Interviewer: The target is an Imm40 family immunity protein from Weeksellaceae: MRNNLTYWELLQENGFPMSNINPGSNEFALPIIETLESLKLLDKEKKAILGGDVLVENNGTLIYIYQLLGDEYIYLNWYCDRLKNETYEIYLKRSLSKARKEIENLLKIENQHNKKVYIVLVTEG

The starting binder is a nanobody: ELQLVESGGGLVQAGGSLTVSCAASGRTSDALAMGWSRQAPGKERELVAGIFGSGTTKYADTVKGRFTISRDNAKNTLYLQMNSLKPEDTAMYYCAAIKPDDIRGLKEYWGQGTQVTVSG

Computed backbone of the complex, before any changes:
Amino acid sequence: MRNNLTYWELLQENGFPMSNINPGSNEFALPIIETLESLKLLDKEKKAILGGDVLVENNGTLIYIYQLLGDEYIYLNWYCDRLKNETYEIYLKRSLSKARKEIENLLKIENQHNKKVYIVLVTEG
Amino acid sequence: ELQLVESGGGLVQAGGSLTVSCAASGRTSDALAMGWSRQAPGKERELVAGIFGSGTTKYADTVKGRFTISRDNAKNTLYLQMNSLKPEDTAMYYCAAIKPDDIRGLKEYWGQGTQVTVSG
């Protein structure tokens, strides 16, 4: 990863554009490893993570994981809302920590099902 | 647009029982799941129980055997029966519905919550 790479540049260089499957979307999906690396950039840029959506590769494109593996996988998507009276700095750190744990669990899911997993992070700002 | 309104919360003694209800106004026939989550002060919201379109249910380990989720399609209402209540069950209880969404894959609809307080 370049020393002065921004989160937006990482998405542009490595992301799957979600507009390919959701017309009008300006979001990008990253593979698991790139998503983990992006957490450092989001921390540096002070961008909290409100949640994440989980997709899998299928026939050269992406579909949502529940569409391939079943409805019980809808709970792999996660959210992390700011708590009442929580400072942004505390929220930022909590949201990054939660995202790391959720993303690391997805490595287990990827190995269990032998399907490449992609993640769309929903970020502040 | 789907709206969810919880009711039935209140104060109950430890060991007691309570049922909370979630009335939906709007279509729920296309929901992938409906469920209950709870949030205690200073804690993150956690899934308590879910019911999928198939009728299959899921429970958090901390409530298994004590809580029962059910759905009345005719009344468009979701229920959570809570038995053997403990002080650690004290929380705001939120109803949610999860539907397919063309933009996000899923869209979550949440109610405003109903407070359950377990004393003793």

Where do they meet?

Designer: The structures and binding effects described here are all computed, not measured. Numbering is sequential along each chain, with no antibody scheme.

The binder's Leu32 in CDR1, Phe52 in CDR2, Ile98 and Leu106 in CDR3, and framework Leu47 cover a target patch made of Tyr66, Asp71, Glu72, Ile74 and Tyr75. The CDR3 backbone hydrogen-bonds to target Asn22 and Tyr66. From the framework, Glu44 forms salt bridges with target Arg94 and Lys98, while Arg45 rests against target Tyr79.

Interviewer: What does the first trial, G105S in CDR3, do?

Designer: It is expected to reduce affinity sharply. Gly105 hydrogen-bonds through its backbone to target Tyr66, and with serine the binder cannot be placed reliably. The loop may need a backbone shape that glycine adopts most easily. The starting sequence remains the working design, the one each trial builds on and is compared with.

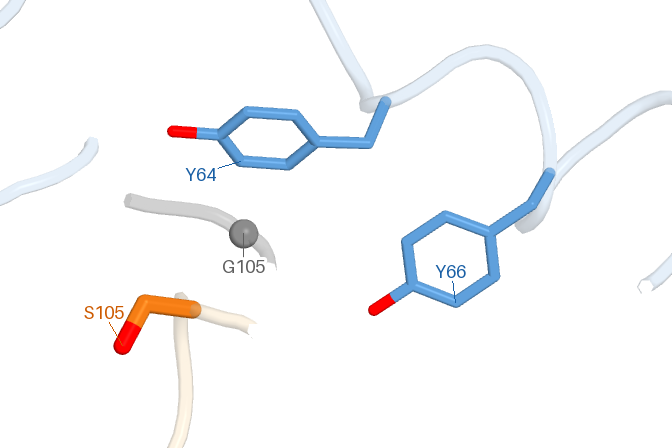
G105S laid onto the earlier pose, with the old residue gray, the new side chain orange, and target Tyr64 and Tyr66 blue. Here and below, any dashes link polar atoms that lie close in one sampled model; the text follows the consensus of the predictions, so the two can differ.

Interviewer: And D102I, in the same loop?

Designer: Predicted affinity is essentially unchanged, so Asp102 stays. Aspartate and isoleucine both merely graze target Asn22, which suggests that neither charge nor hydrophobicity matters much here.

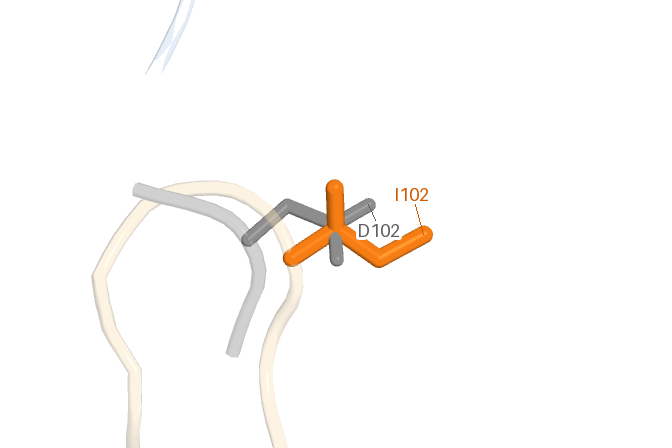
D102I, with no target residue near enough to draw.

Interviewer: What about E108R, near the end of CDR3?

Designer: It outperforms the working design in silico and is carried forward. Glutamate hardly reaches target Tyr79, whereas arginine lies against it and hydrogen-bonds to the backbone of target Asn77. Arginine's flat guanidinium group can sit on an aromatic ring while donating hydrogen bonds, which plausibly explains the gain.

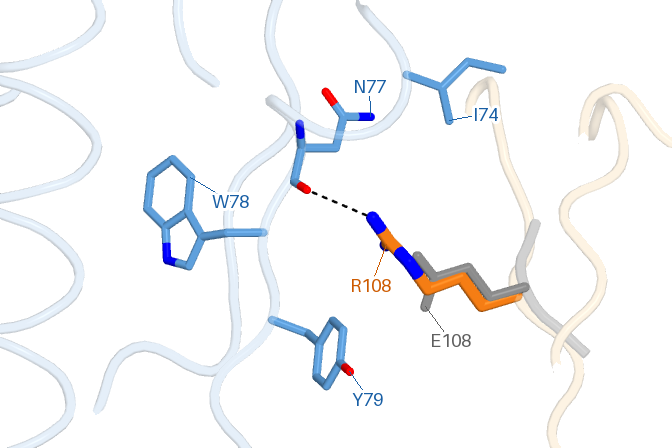
E108R beside target Ile74, Asn77, Trp78 and Tyr79.

Interviewer: How does A33I in CDR1 fare with R104M and G105W in CDR3?

Designer: The combination underperforms badly in silico. In the working design, Ala33 brushes target Tyr75, while Arg104 forms salt bridges with target Glu27 and Asp53 and a backbone hydrogen bond to target Tyr64. The variant has no dependable pose. Methionine cannot supply that charge, and tryptophan replaces a glycine already seen to be sensitive, but their effects cannot be separated.

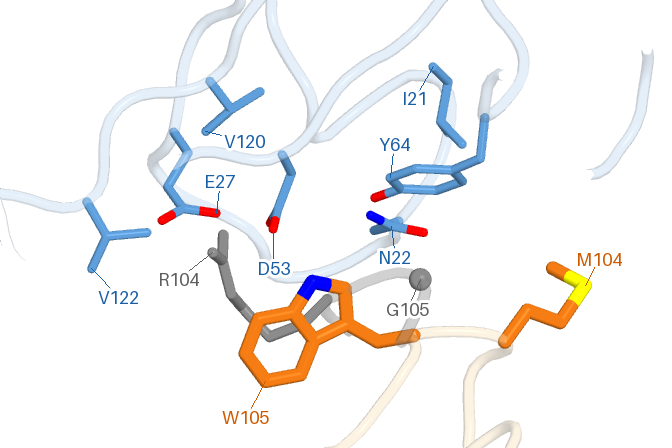
R104M and G105W laid onto the earlier pose, near target Asn22, Glu27, Asp53 and Tyr64.

Interviewer: And M34Y in CDR1, together with D102S and R104S?

Designer: These are expected to reduce affinity. Met34 and Asp102 make only glancing contact with target Tyr75 and Asn22, respectively, so the loss of Arg104's charge is a natural suspect. Position 34 usually faces the nanobody's core, though, where tyrosine could also cause trouble. No trustworthy pose emerges to settle it.

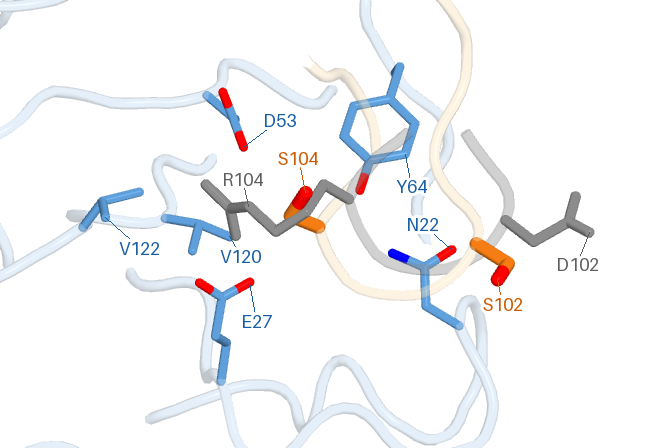
R104S and D102S near target Asn22, Glu27, Asp53 and Tyr64.

Interviewer: What happens with I103L in CDR3?

Designer: It performs about the same in silico, and Ile103 stays. Leucine keeps the backbone hydrogen bond to target Asn22 and adds packing against target Gly24, while binder Gly105 loses its bond to target Tyr66. Gain and loss may cancel, or that bond may be only a small part of glycine's value.

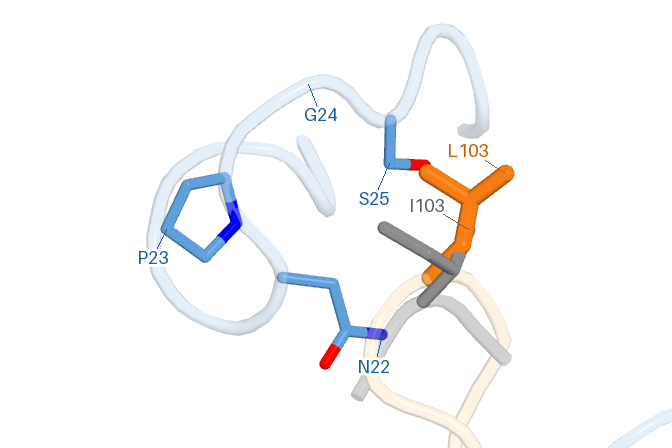
I103L beside target Asn22, Pro23, Gly24 and Ser25.

Interviewer: And I98A, at the start of CDR3?

Designer: That replacement underperforms the working design in silico. Isoleucine nestles against target Ile74 and Tyr75, while alanine holds no lasting contact. A methyl group is probably too short to cover this hydrophobic patch.

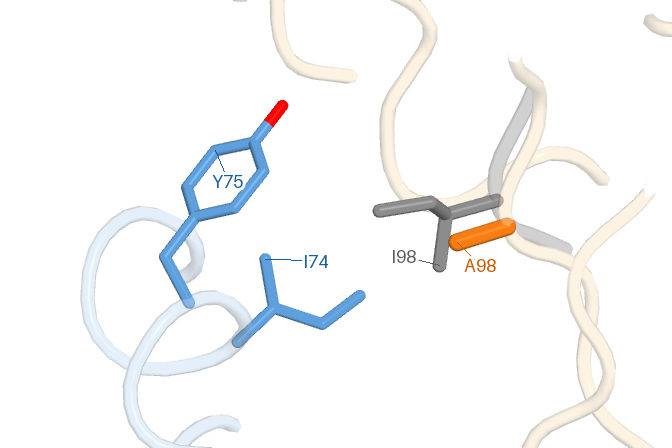
I98A beside target Ile74 and Tyr75.

Interviewer: What does R108K do?

Designer: A large reduction in affinity is expected. Arginine engages target Tyr79 and the Asn77 backbone, but lysine yields no convincing complex. Positive charge alone seems insufficient, pointing to the guanidinium's shape and hydrogen bonding. The contacts do not explain why the earlier glutamate supports a pose when lysine does not.

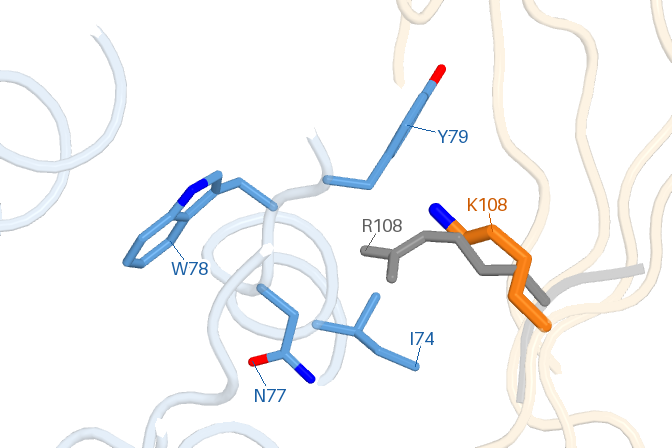
R108K beside target Ile74, Asn77, Trp78 and Tyr79.

Interviewer: How about M34V, I103V and G105F together?

Designer: They underperform in silico. Val34, like methionine, just skims target Tyr75. Val103 loses the backbone bond to target Asn22, and Phe105 trades the bond to target Tyr66 for packing on target Tyr64. Elsewhere, binder Phe52, Ser54 and Arg104 gain contacts with target Ile74, Asp71 and Val122, respectively. A large residue can therefore fit at 105 in this combination, but the new contacts apparently do not repay the losses.

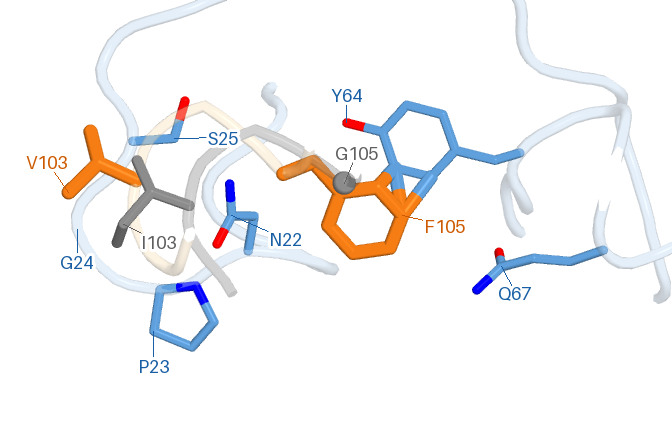
G105F and I103V near target Asn22, Ser25, Tyr64 and Gln67.

Interviewer: And K99F in CDR3?

Designer: It is expected to enhance affinity and joins the working design. Neither lysine nor phenylalanine contacts the target consistently. Binder Leu32 gains packing on target Asp71, while binder Arg104 loses its backbone bond to target Tyr64. The effect may be indirect, through loop shape, but the contacts offer no clear explanation.

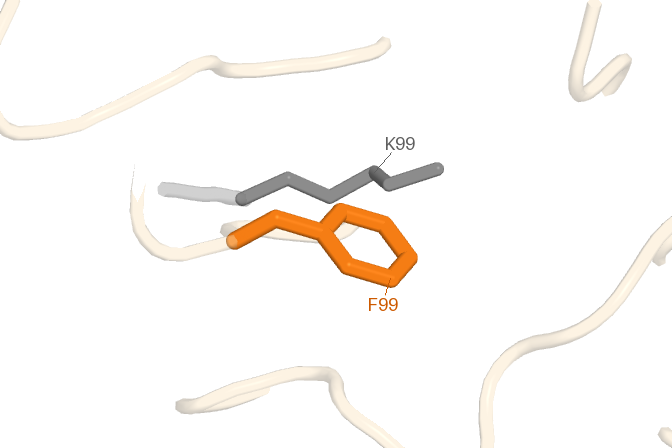
K99F, with no target residue within drawing range.

Interviewer: What about D101W, further along that loop?

Designer: It underperforms by a wide margin in silico. Asp101 only brushes target Tyr66, yet with tryptophan the binder's placement becomes uncertain. So slight a contact cannot account for that; perhaps the added bulk or lost charge disturbs CDR3.

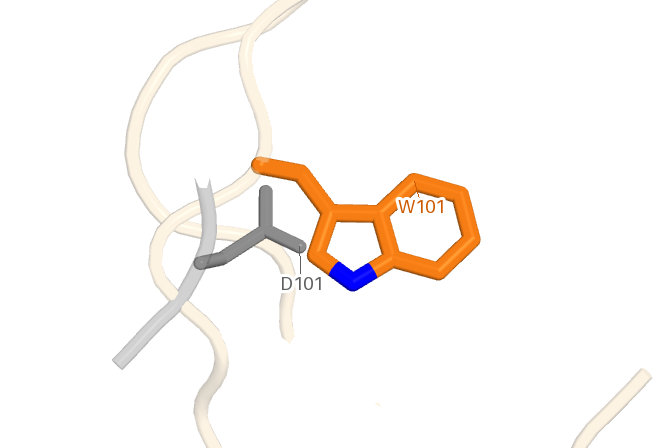
D101W, with no target residue close enough to show.

Interviewer: What comes of combining A33Y, F52D and G105V?

Designer: They are expected to reduce affinity greatly, and no reliable pose remains. Beforehand, Ala33 lightly touches target Ile74 and Tyr75, Phe52 lies across both as well as target Asp71 and Glu72, and Gly105 bonds to target Tyr66. Aspartate at 52 would remove the ring and put negative charge beside those acids. That looks unfavorable, although any of the replacements could contribute.

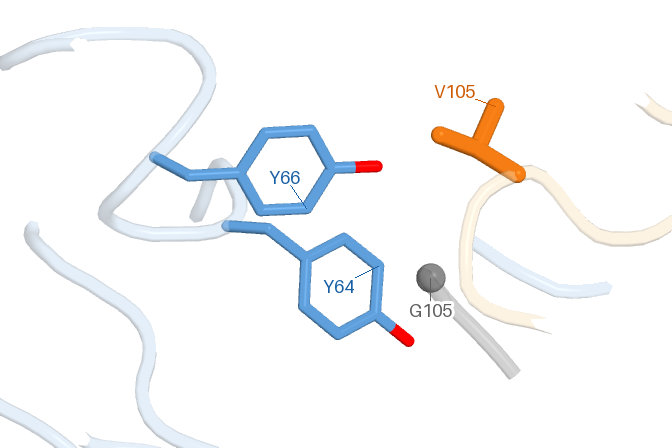
G105V laid onto the earlier pose, beside target Tyr64 and Tyr66.

Interviewer: And G53R and T56S in CDR2, with D102A?

Designer: This set outperforms the working design in silico, and all three are kept. Gly53 has no stable contact, whereas Arg53 forms a salt bridge with target Asp71. Position 56 has no steady partner before or after, and position 102 still grazes target Asn22. The new charge pair is a plausible reason, but no trial isolates it.

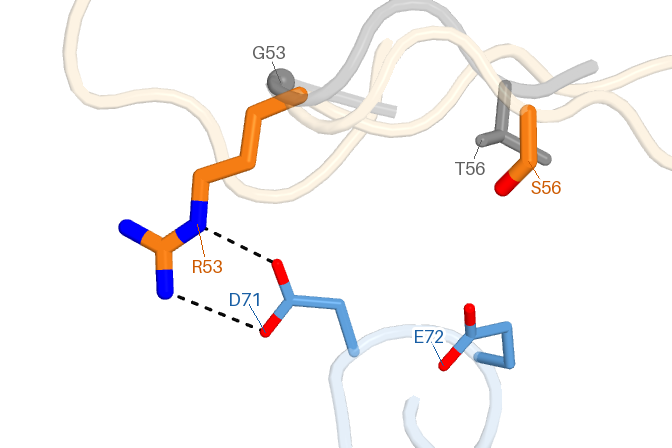
G53R and T56S near target Asp71 and Glu72.

Interviewer: What does R104F do?

Designer: It is expected to reduce affinity. Arginine's salt bridges with target Glu27 and Asp53 disappear, and phenylalanine only skims those residues and target Asn22 and Tyr64. This single replacement supports the inference that the acidic patch favors a positive partner.

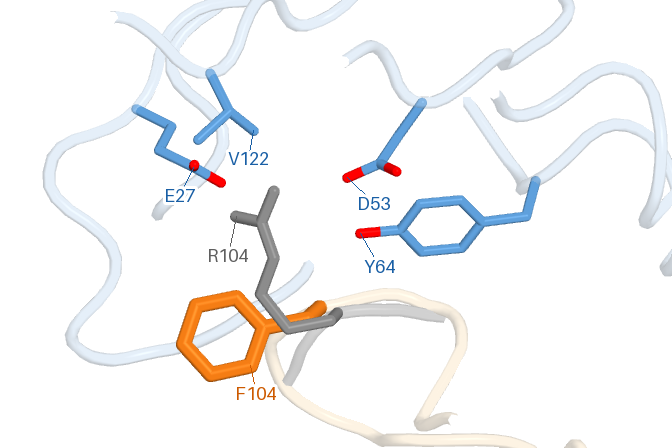
R104F beside target Glu27, Asp53, Tyr64 and Val122.

Interviewer: How does P100Y in CDR3 fare?

Designer: In silico, it underperforms heavily. Proline scarcely meets target Tyr66, while tyrosine hydrogen-bonds to target Asn22 and rests on target Tyr64. But the binder shifts: its Arg45 and Leu106 gain packing on target Tyr79 and Tyr64, respectively, while Leu32 loses packing on target Asp71 and Ile74, and Glu44 on target Arg94. Proline may hold the loop in a shape that suits the wider interface.

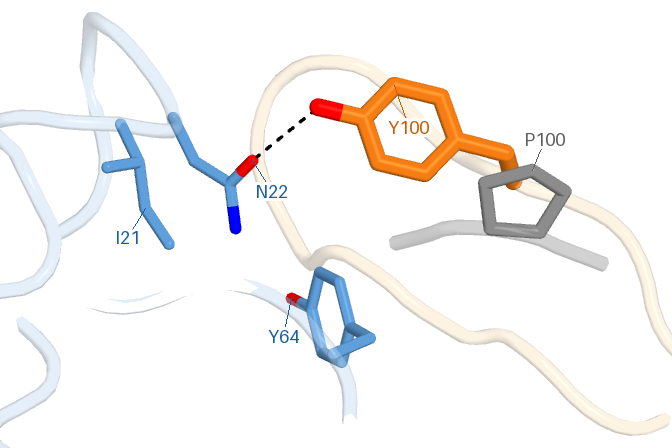
P100Y with the old binder laid onto the new pose, near target Ile21, Asn22 and Tyr64.

Interviewer: And A33E, S56G and R108N together?

Designer: They are expected to reduce affinity steeply, and the variant finds no well-defined pose. In the working design, Ala33 grazes target Ile74 and Tyr75, Ser56 has no regular partner, and Arg108 now touches target Ile74, Asn77 and Tyr79 only lightly. These contacts explain little. A charge beside the hydrophobic patch may be costly, and losing Arg108 echoes R108K, but neither is isolated here.

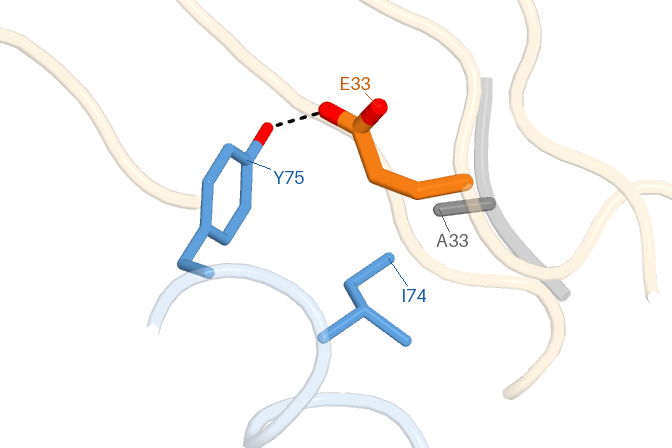
A33E beside target Ile74 and Tyr75.

Interviewer: Which design comes out best overall?

Designer: The one carrying G53R, T56S, K99F, D102A and E108R, which far outperforms the start in silico and has a confidently predicted interface. Its sequence is: ELQLVESGGGLVQAGGSLTVSCAASGRTSDALAMGWSRQAPGKERELVAGIFRSGSTKYADTVKGRFTISRDNAKNTLYLQMNSLKPEDTAMYYCAAIFPDAIRGLKRYWGQGTQVTVSG

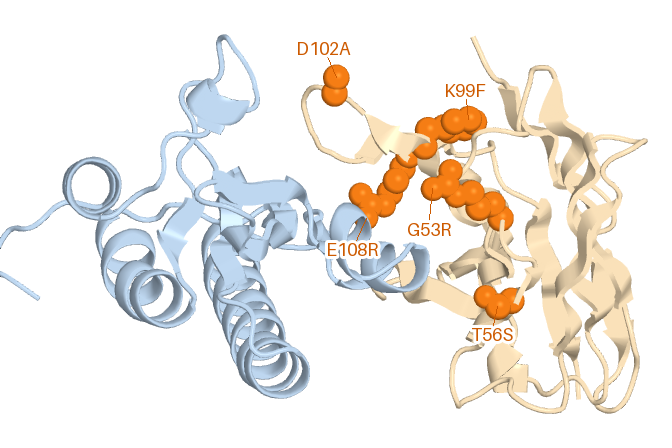
The whole final complex, with the target pale blue, the binder pale orange, and side chains that differ from the start as orange spheres.

Interviewer: So what does this target want from a binder?

Designer: The predictions favor hydrophobic cover over target Tyr66, Ile74 and Tyr75, supplied by binder Leu32, Leu47, Phe52, Ile98 and Leu106. Binder Lys58 and Trp110 add packing on target Tyr75 and Tyr79, respectively. Around that patch they favor complementary charges: binder Arg104 against target Glu27 and Asp53, and probably Arg53 against target Asp71. Binder Glu44 pairs with target Arg94 and Lys98, though no trial varies it.

In CDR3, they favor arginine at 108, near target Asn77 and Tyr79, and a backbone that reaches target Asn22 and Tyr66 from Ile103 and Gly105. Binder Phe99, Pro100 and Asp101 are preferred over the alternatives tried despite little direct contact, possibly because they shape the loop. Position 102 is tolerant, and 103 accepts leucine.

The predictions argue against shrinking the binder's Ile98, removing the charge at 104, substituting lysine at 108, replacing Gly105, or putting large aromatics at 100 and 101. They favor a new contact only when the rest of the interface can accommodate it.